Q: The target is a DUF3562 domain-containing protein from Mycobacteriaceae: MGNKSEEELIREVEQRLMAAFVELPTDLVANAVQDAYARFDESAIRDYVPLLVERRAHRDLTRAAA

The starting minibinder is: PSREEMERLVLEARRRVANAGSFRETRDILRRLIERLQGDIPPEYMEIVLEAFEFLEDYVREIEEAGEPNPELEAYATEEAGLALALLLKIVRM

This is the structural model for those sequences.
């Protein structure tokens, strides 16, 4: 089986968070994910990037929904 | 420090965190570990550790501001400390 690309994994993060935050506009969710993703542009260890992006975006969205 | 010395420092810090009496102590142990290692780990590797540590710092601040026990914040802080240590251990073993 081939590996998913990093970009594909980020799209999956967007889809999961849109499903988790159904009451939020989808563009707000996408922006939160892209903002989190940009923080790791310089990271050498890419394996953790989708995990860290999802965690940060989730926290940011939780705070926005509050 | 050599790679072997860095690994010993990370494992020592993990032990001290497991025995820490407060989240403030946990944060301080990790801060000192990061400061000790940061000069020998390239920034592009350290960045993900600093991400977890930032989360830990925020949760410790929130725990102190709450002024009373908050199991949810405590669980989050515990998870971030564990993540920072796991990432450091991965990096020094590479």
């Amino acid at each position: 089986m081939g590996n998913k690309s990093e970009e594909e994994l980020i799209r999956e993060v967007e889809q999961r968070l849109m499903a988790a935050f159904v009451e939020l506009p989808t563009d707000l969710v996408a922006n939160a994910v892209q903002d989190a993703y940009a923080r790791f542009d310089e990271s050498a260890i890419r394996d953790y990037v989708p995990l860290l992006v999802e965690r940060r975006a989730h926290r940011d969205l939780t705070r926005a929904a509050a | 420090p050599s790679r072997e010395e860095m690994e010993r420092l990370v494992l020592e810090a993990r032990r001290r965190v497991a025995n820490a009496g407060s989240f403030r102590e946990t944060r301080d142990i990790l801060r000192r570990l990061i400061e000790r290692l940061q000069g020998d780990i390239p920034p592009e590797y350290m960045e993900i550790v600093l991400e977890a540590f930032e989360f830990l710092e925020d949760y410790v601040r929130e725990i102190e501001e709450a002024g009373e026990p908050n199991p949810e914040l405590e669980a989050y802080a515990t998870e971030e400390a564990g993540l920072a240590l796991a990432l450091l251990l991965k990096i020094v073993r590479m």

A: All structures and binding effects here come from computation rather than measurement.

Q: Is L83V a favourable swap for binding?

A: Yes, it is predicted to be favourable. On binder helix 4, leucine only grazes target L52 and R55, whereas valine nestles against target Y48 and L51. The shorter side chain may fit this hydrophobic patch better. This variant becomes the template.

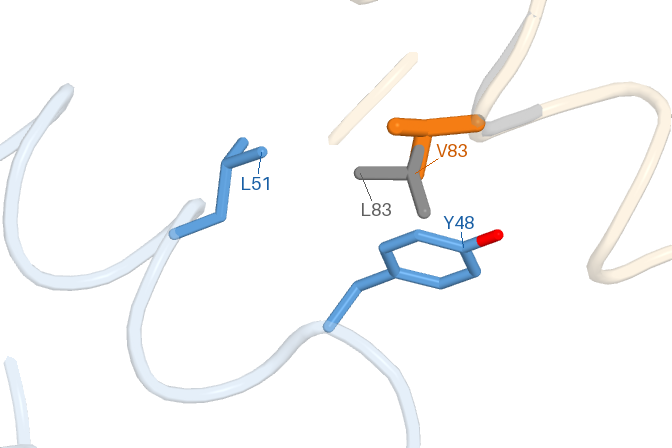
L83V beside target Y48 and L51, with the old side chain gray, the new one orange and target residues blue. Here and below, any dashes link polar atoms that lie close in one sampled model; the discussion ignores those that don't recur across predictions.

Q: Does F55L leave binding better or worse than the template's?

A: Better, by prediction, and it is kept. On helix 3, leucine retains phenylalanine's contacts with target R55 and R56 but gives up R59. Binder A52 now reaches target L52, suggesting that less bulk lets the helix settle closer.

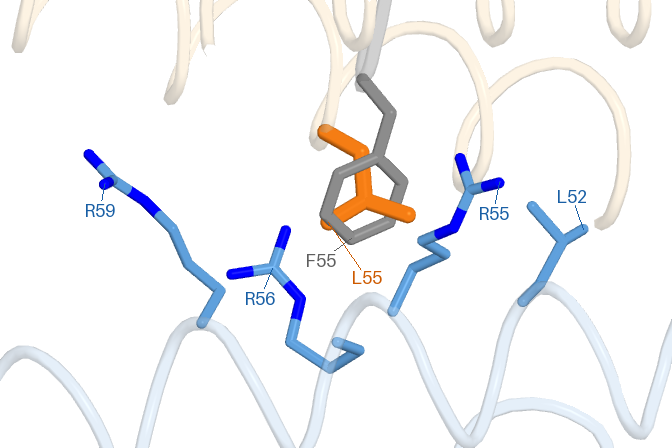
F55L with target L52, R55, R56 and R59.

Q: How would E47I change engagement with the target?

A: It strengthens modelled engagement and joins the template. The helix 3 glutamate hardly meets the target, while isoleucine rests against E42 and S43 in a target loop. Added packing may help, as may removing a negative charge near target E42.

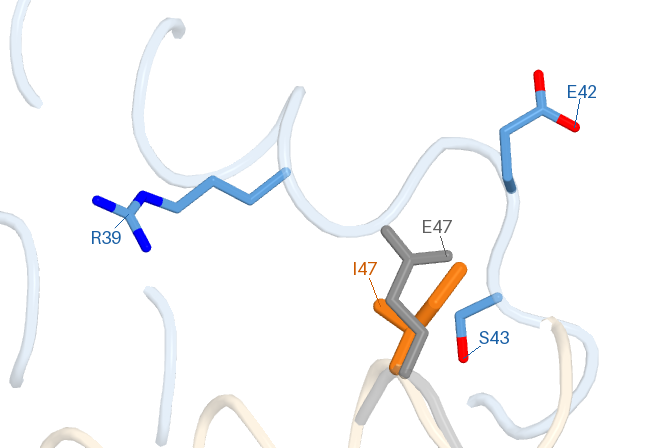
E47I with target R39, E42 and S43.

Q: Is I91N a favourable change?

A: No, the prediction is strongly unfavourable. The helix 4 isoleucine lies against target I45, and with asparagine the binder cannot be placed reliably. A polar amide probably suits that hydrophobic spot poorly, so isoleucine stays.

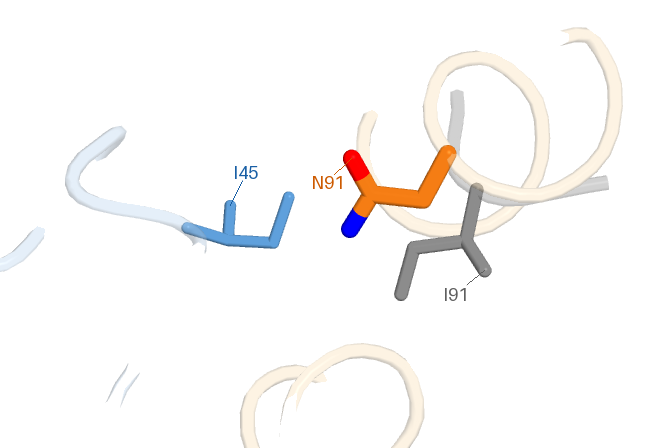
I91N laid onto the template's pose, with target I45.

Q: Is binding better or worse with I47P?

A: Much worse in the model, so the template stands. Proline loses isoleucine's hold on target E42 and S43. Lacking a backbone amide hydrogen, it may also disturb helix 3.

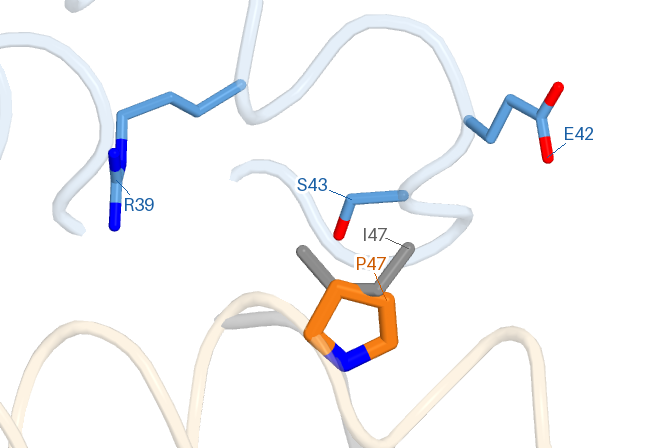
I47P with target R39, E42 and S43.

Q: What does E35S do to engagement?

A: Predicted engagement is essentially unchanged. This position is on helix 2, where neither residue makes lasting contact with the target. The swap is not kept.

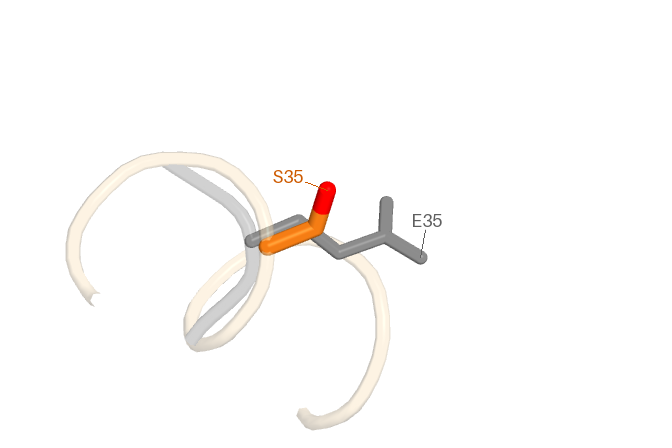
E35S, with no target residue near enough to draw.

Q: Would E80N be favourable?

A: It is computed to be neutral and is left out. On helix 4, a salt bridge to target R55 becomes a hydrogen bond to the same arginine, so the charge appears dispensable.

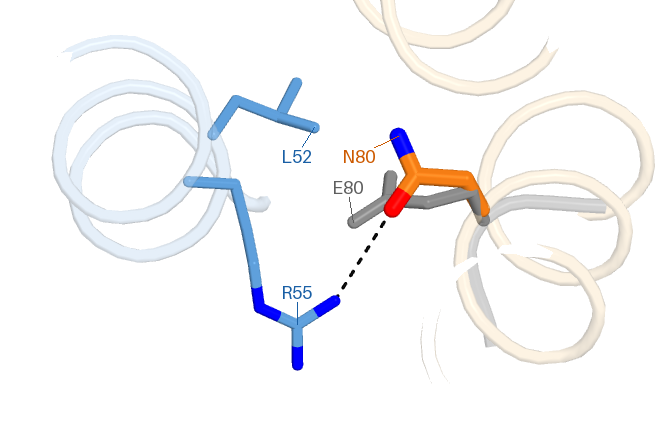
E80N with target L52 and R55.

Q: With E44A, does the binder hold the target more tightly or less tightly than the template does?

A: Neither; predicted binding is about equal, and the template stays. This helix 3 position loses its packing against target A44, but their backbone-to-backbone hydrogen bond survives, as it needs no particular side chain.

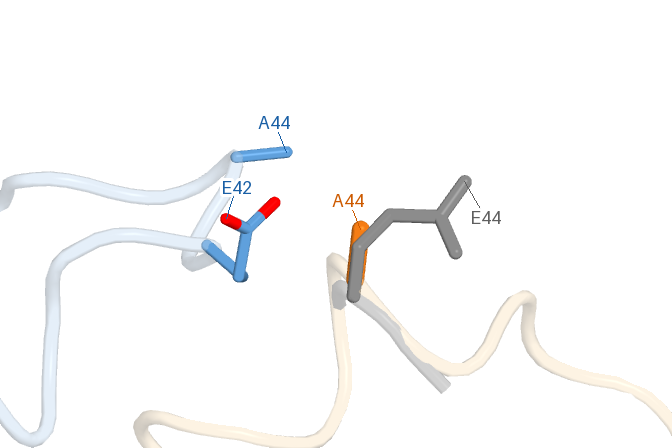
Binder E44A with target E42 and A44.

Q: How does L55D affect engagement?

A: Modelled engagement stays about level. Leucine's packing against target L52, R55 and R56 gives way to salt bridges with target R56 and R59. Charge pairing seems to offset the lost nonpolar contact. Leucine remains.

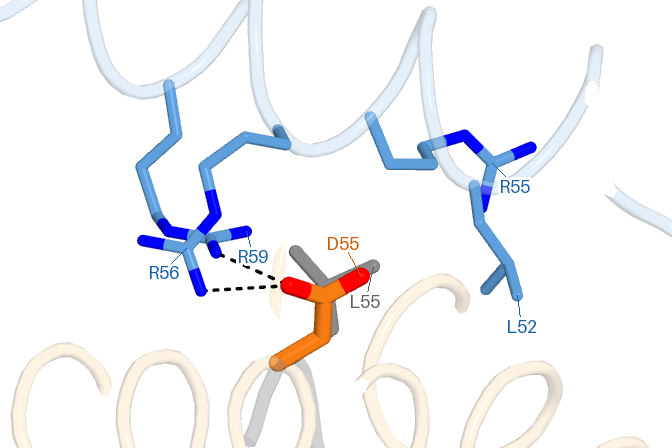
L55D with target L52, R55, R56 and R59.

Q: Is E44A+I48G+E62Q favourable?

A: Yes, it is predicted to be favourable, and all three helix 3 swaps enter the template. Binder A44 keeps its backbone hydrogen bond, G48 gives up most of isoleucine's contact with target F40, I45 and L52, and Q62 loses a salt bridge to target R59.

Meanwhile, binder I47 reaches target F40, and binder E51 and D58 gain salt bridges to target R56 and R63 respectively. The helix may be reseating, but no single swap can be credited, and E44A alone is neutral.

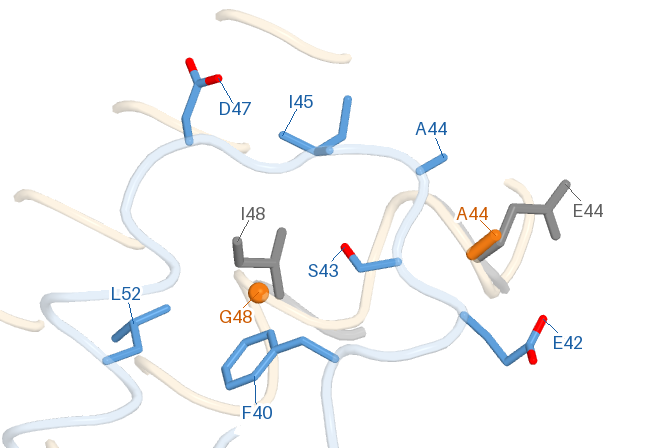
I48G+E44A with target residues including F40, A44, I45 and L52.

Q: Is binding better or worse after I91F?

A: Neither, according to the prediction, so isoleucine is retained. In this template it only brushes target I45, and phenylalanine does likewise. Both are hydrophobic, which may distinguish them from asparagine.

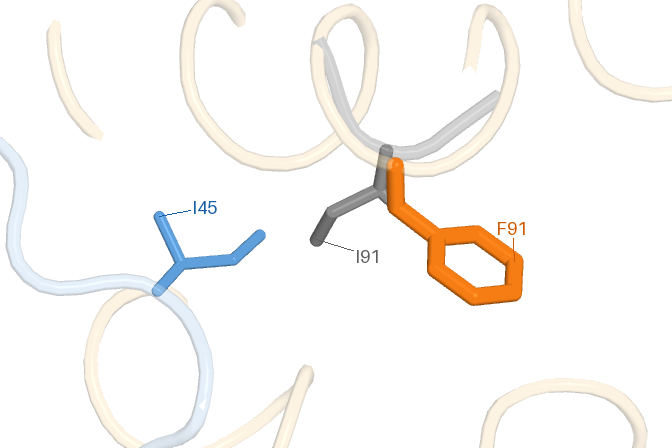
I91F with target I45.

Q: How would E51R alter engagement?

A: Computed engagement is about the same, and the swap is dropped. The helix 3 glutamate's salt bridges to target R39 and R56 disappear. Arginine still lies against target R39 and F40 and hydrogen-bonds to the R39 backbone, perhaps compensating despite bringing like charges together.

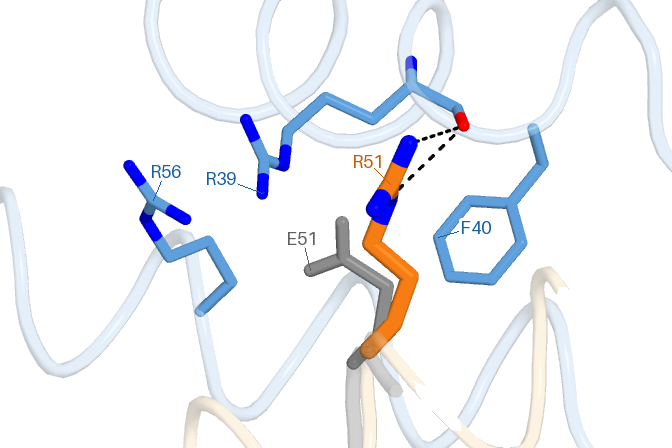
E51R with target R39, F40 and R56.

Q: Is E54D+E79Q+E80N a favourable combination?

A: It is neutral in the model and is not adopted. On helix 3, D54 pairs with target R56 and R59 instead of R39 and R56. On helix 4, E79's salt bridge to target R55 and contact with target L51 go, but Q79 and N80 both hydrogen-bond to R55. These exchanges may roughly cancel.

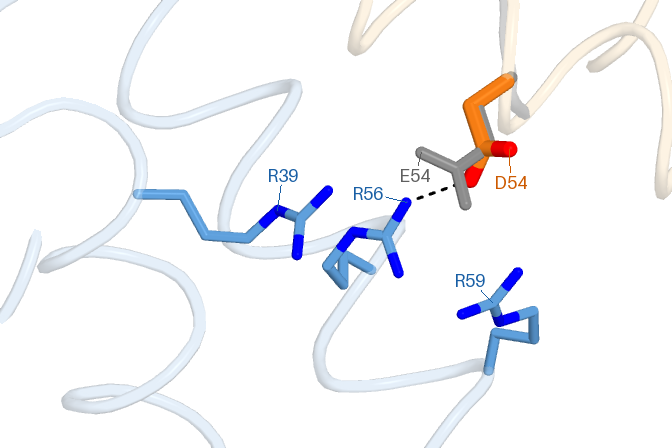
E54D with target R39, R56 and R59.

Q: Does I47D+L55W+D58Y bind better or worse than the template?

A: Far worse, by prediction, so none of these helix 3 swaps is kept. Aspartate hydrogen-bonds to target S43 but loses isoleucine's contact with target E42. Tryptophan spreads across target R55, R56 and R59, while tyrosine forfeits salt bridges to target R59 and R63. An acid near an acidic loop, extra bulk and lost charge pairing could each contribute.

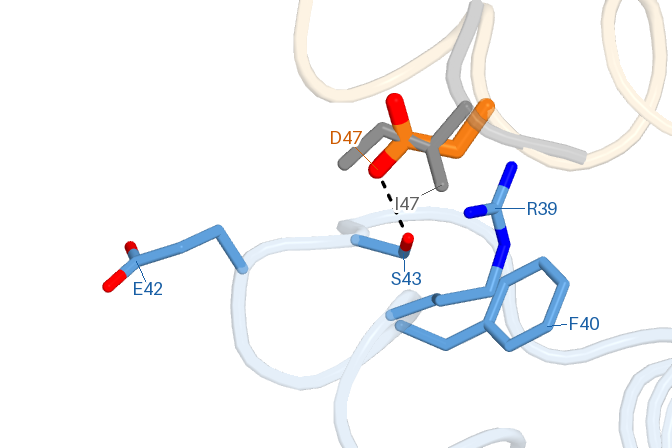
I47D with target R39, F40, E42 and S43.

Q: What happens to engagement with E80D?

A: It is expected to stay much the same, so glutamate remains. In this template glutamate only skims target L51, L52 and R55, whereas aspartate forms a salt bridge with R55. As with E80N, that bridge seems to matter little.

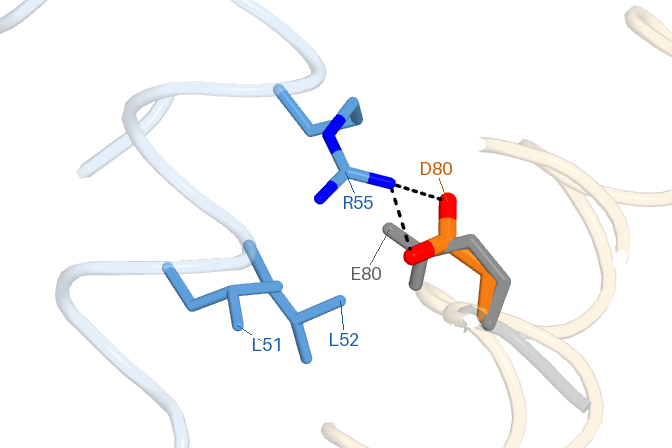
E80D with target L51, L52 and R55.

Q: Is E51D favourable?

A: No, it is predicted to be unfavourable and is set aside. Aspartate keeps the salt bridges to target R39 and R56 and still touches F40, but no longer packs along R39. Binder V83 also loses target Y48. Since arginine is tolerated here, reach may matter more than charge.

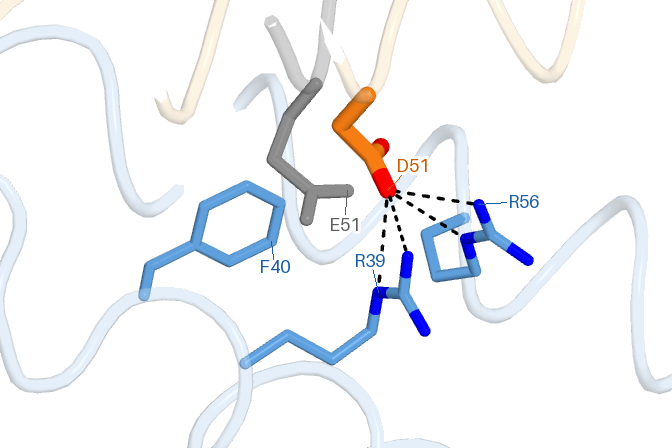
E51D with target R39, F40 and R56.

Q: Which design is best overall?

A: The variant carrying E44A+E47I+I48G+F55L+E62Q+L83V has a confidently modelled interface and far better predicted binding than the start: PSREEMERLVLEARRRVANAGSFRETRDILRRLIERLQGDIPPAYMIGVLEAFELLEDYVRQIEEAGEPNPELEAYATEEAGVALALLLKIVRM

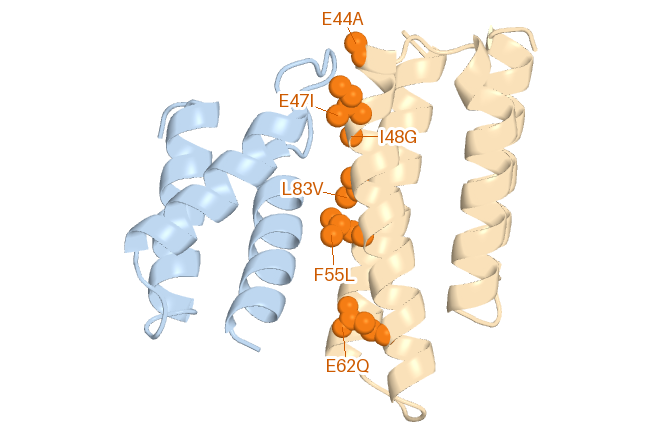
The final complex, with the target pale blue, the binder pale orange and side chains that differ from the start as orange spheres.

Q: What does this target want from a binder?

A: The predictions favour an interface built on helices 3 and 4, with modestly sized hydrophobic side chains: binder I47 against target F40, E42 and S43, and binder V83, alongside L87, against target Y48. Position 91 appears to need a nonpolar residue near target I45, while position 44 bonds through its backbone.

Facing the target's arginines, they favour a long side chain at binder position 51 and leucine or aspartate over phenylalanine at 55, with acids at 54 and 58 supplying salt bridges. Position 80 tolerates several polar residues. They argue against proline at 47, asparagine at 91, aspartate at 51 and the combination I47D+L55W+D58Y.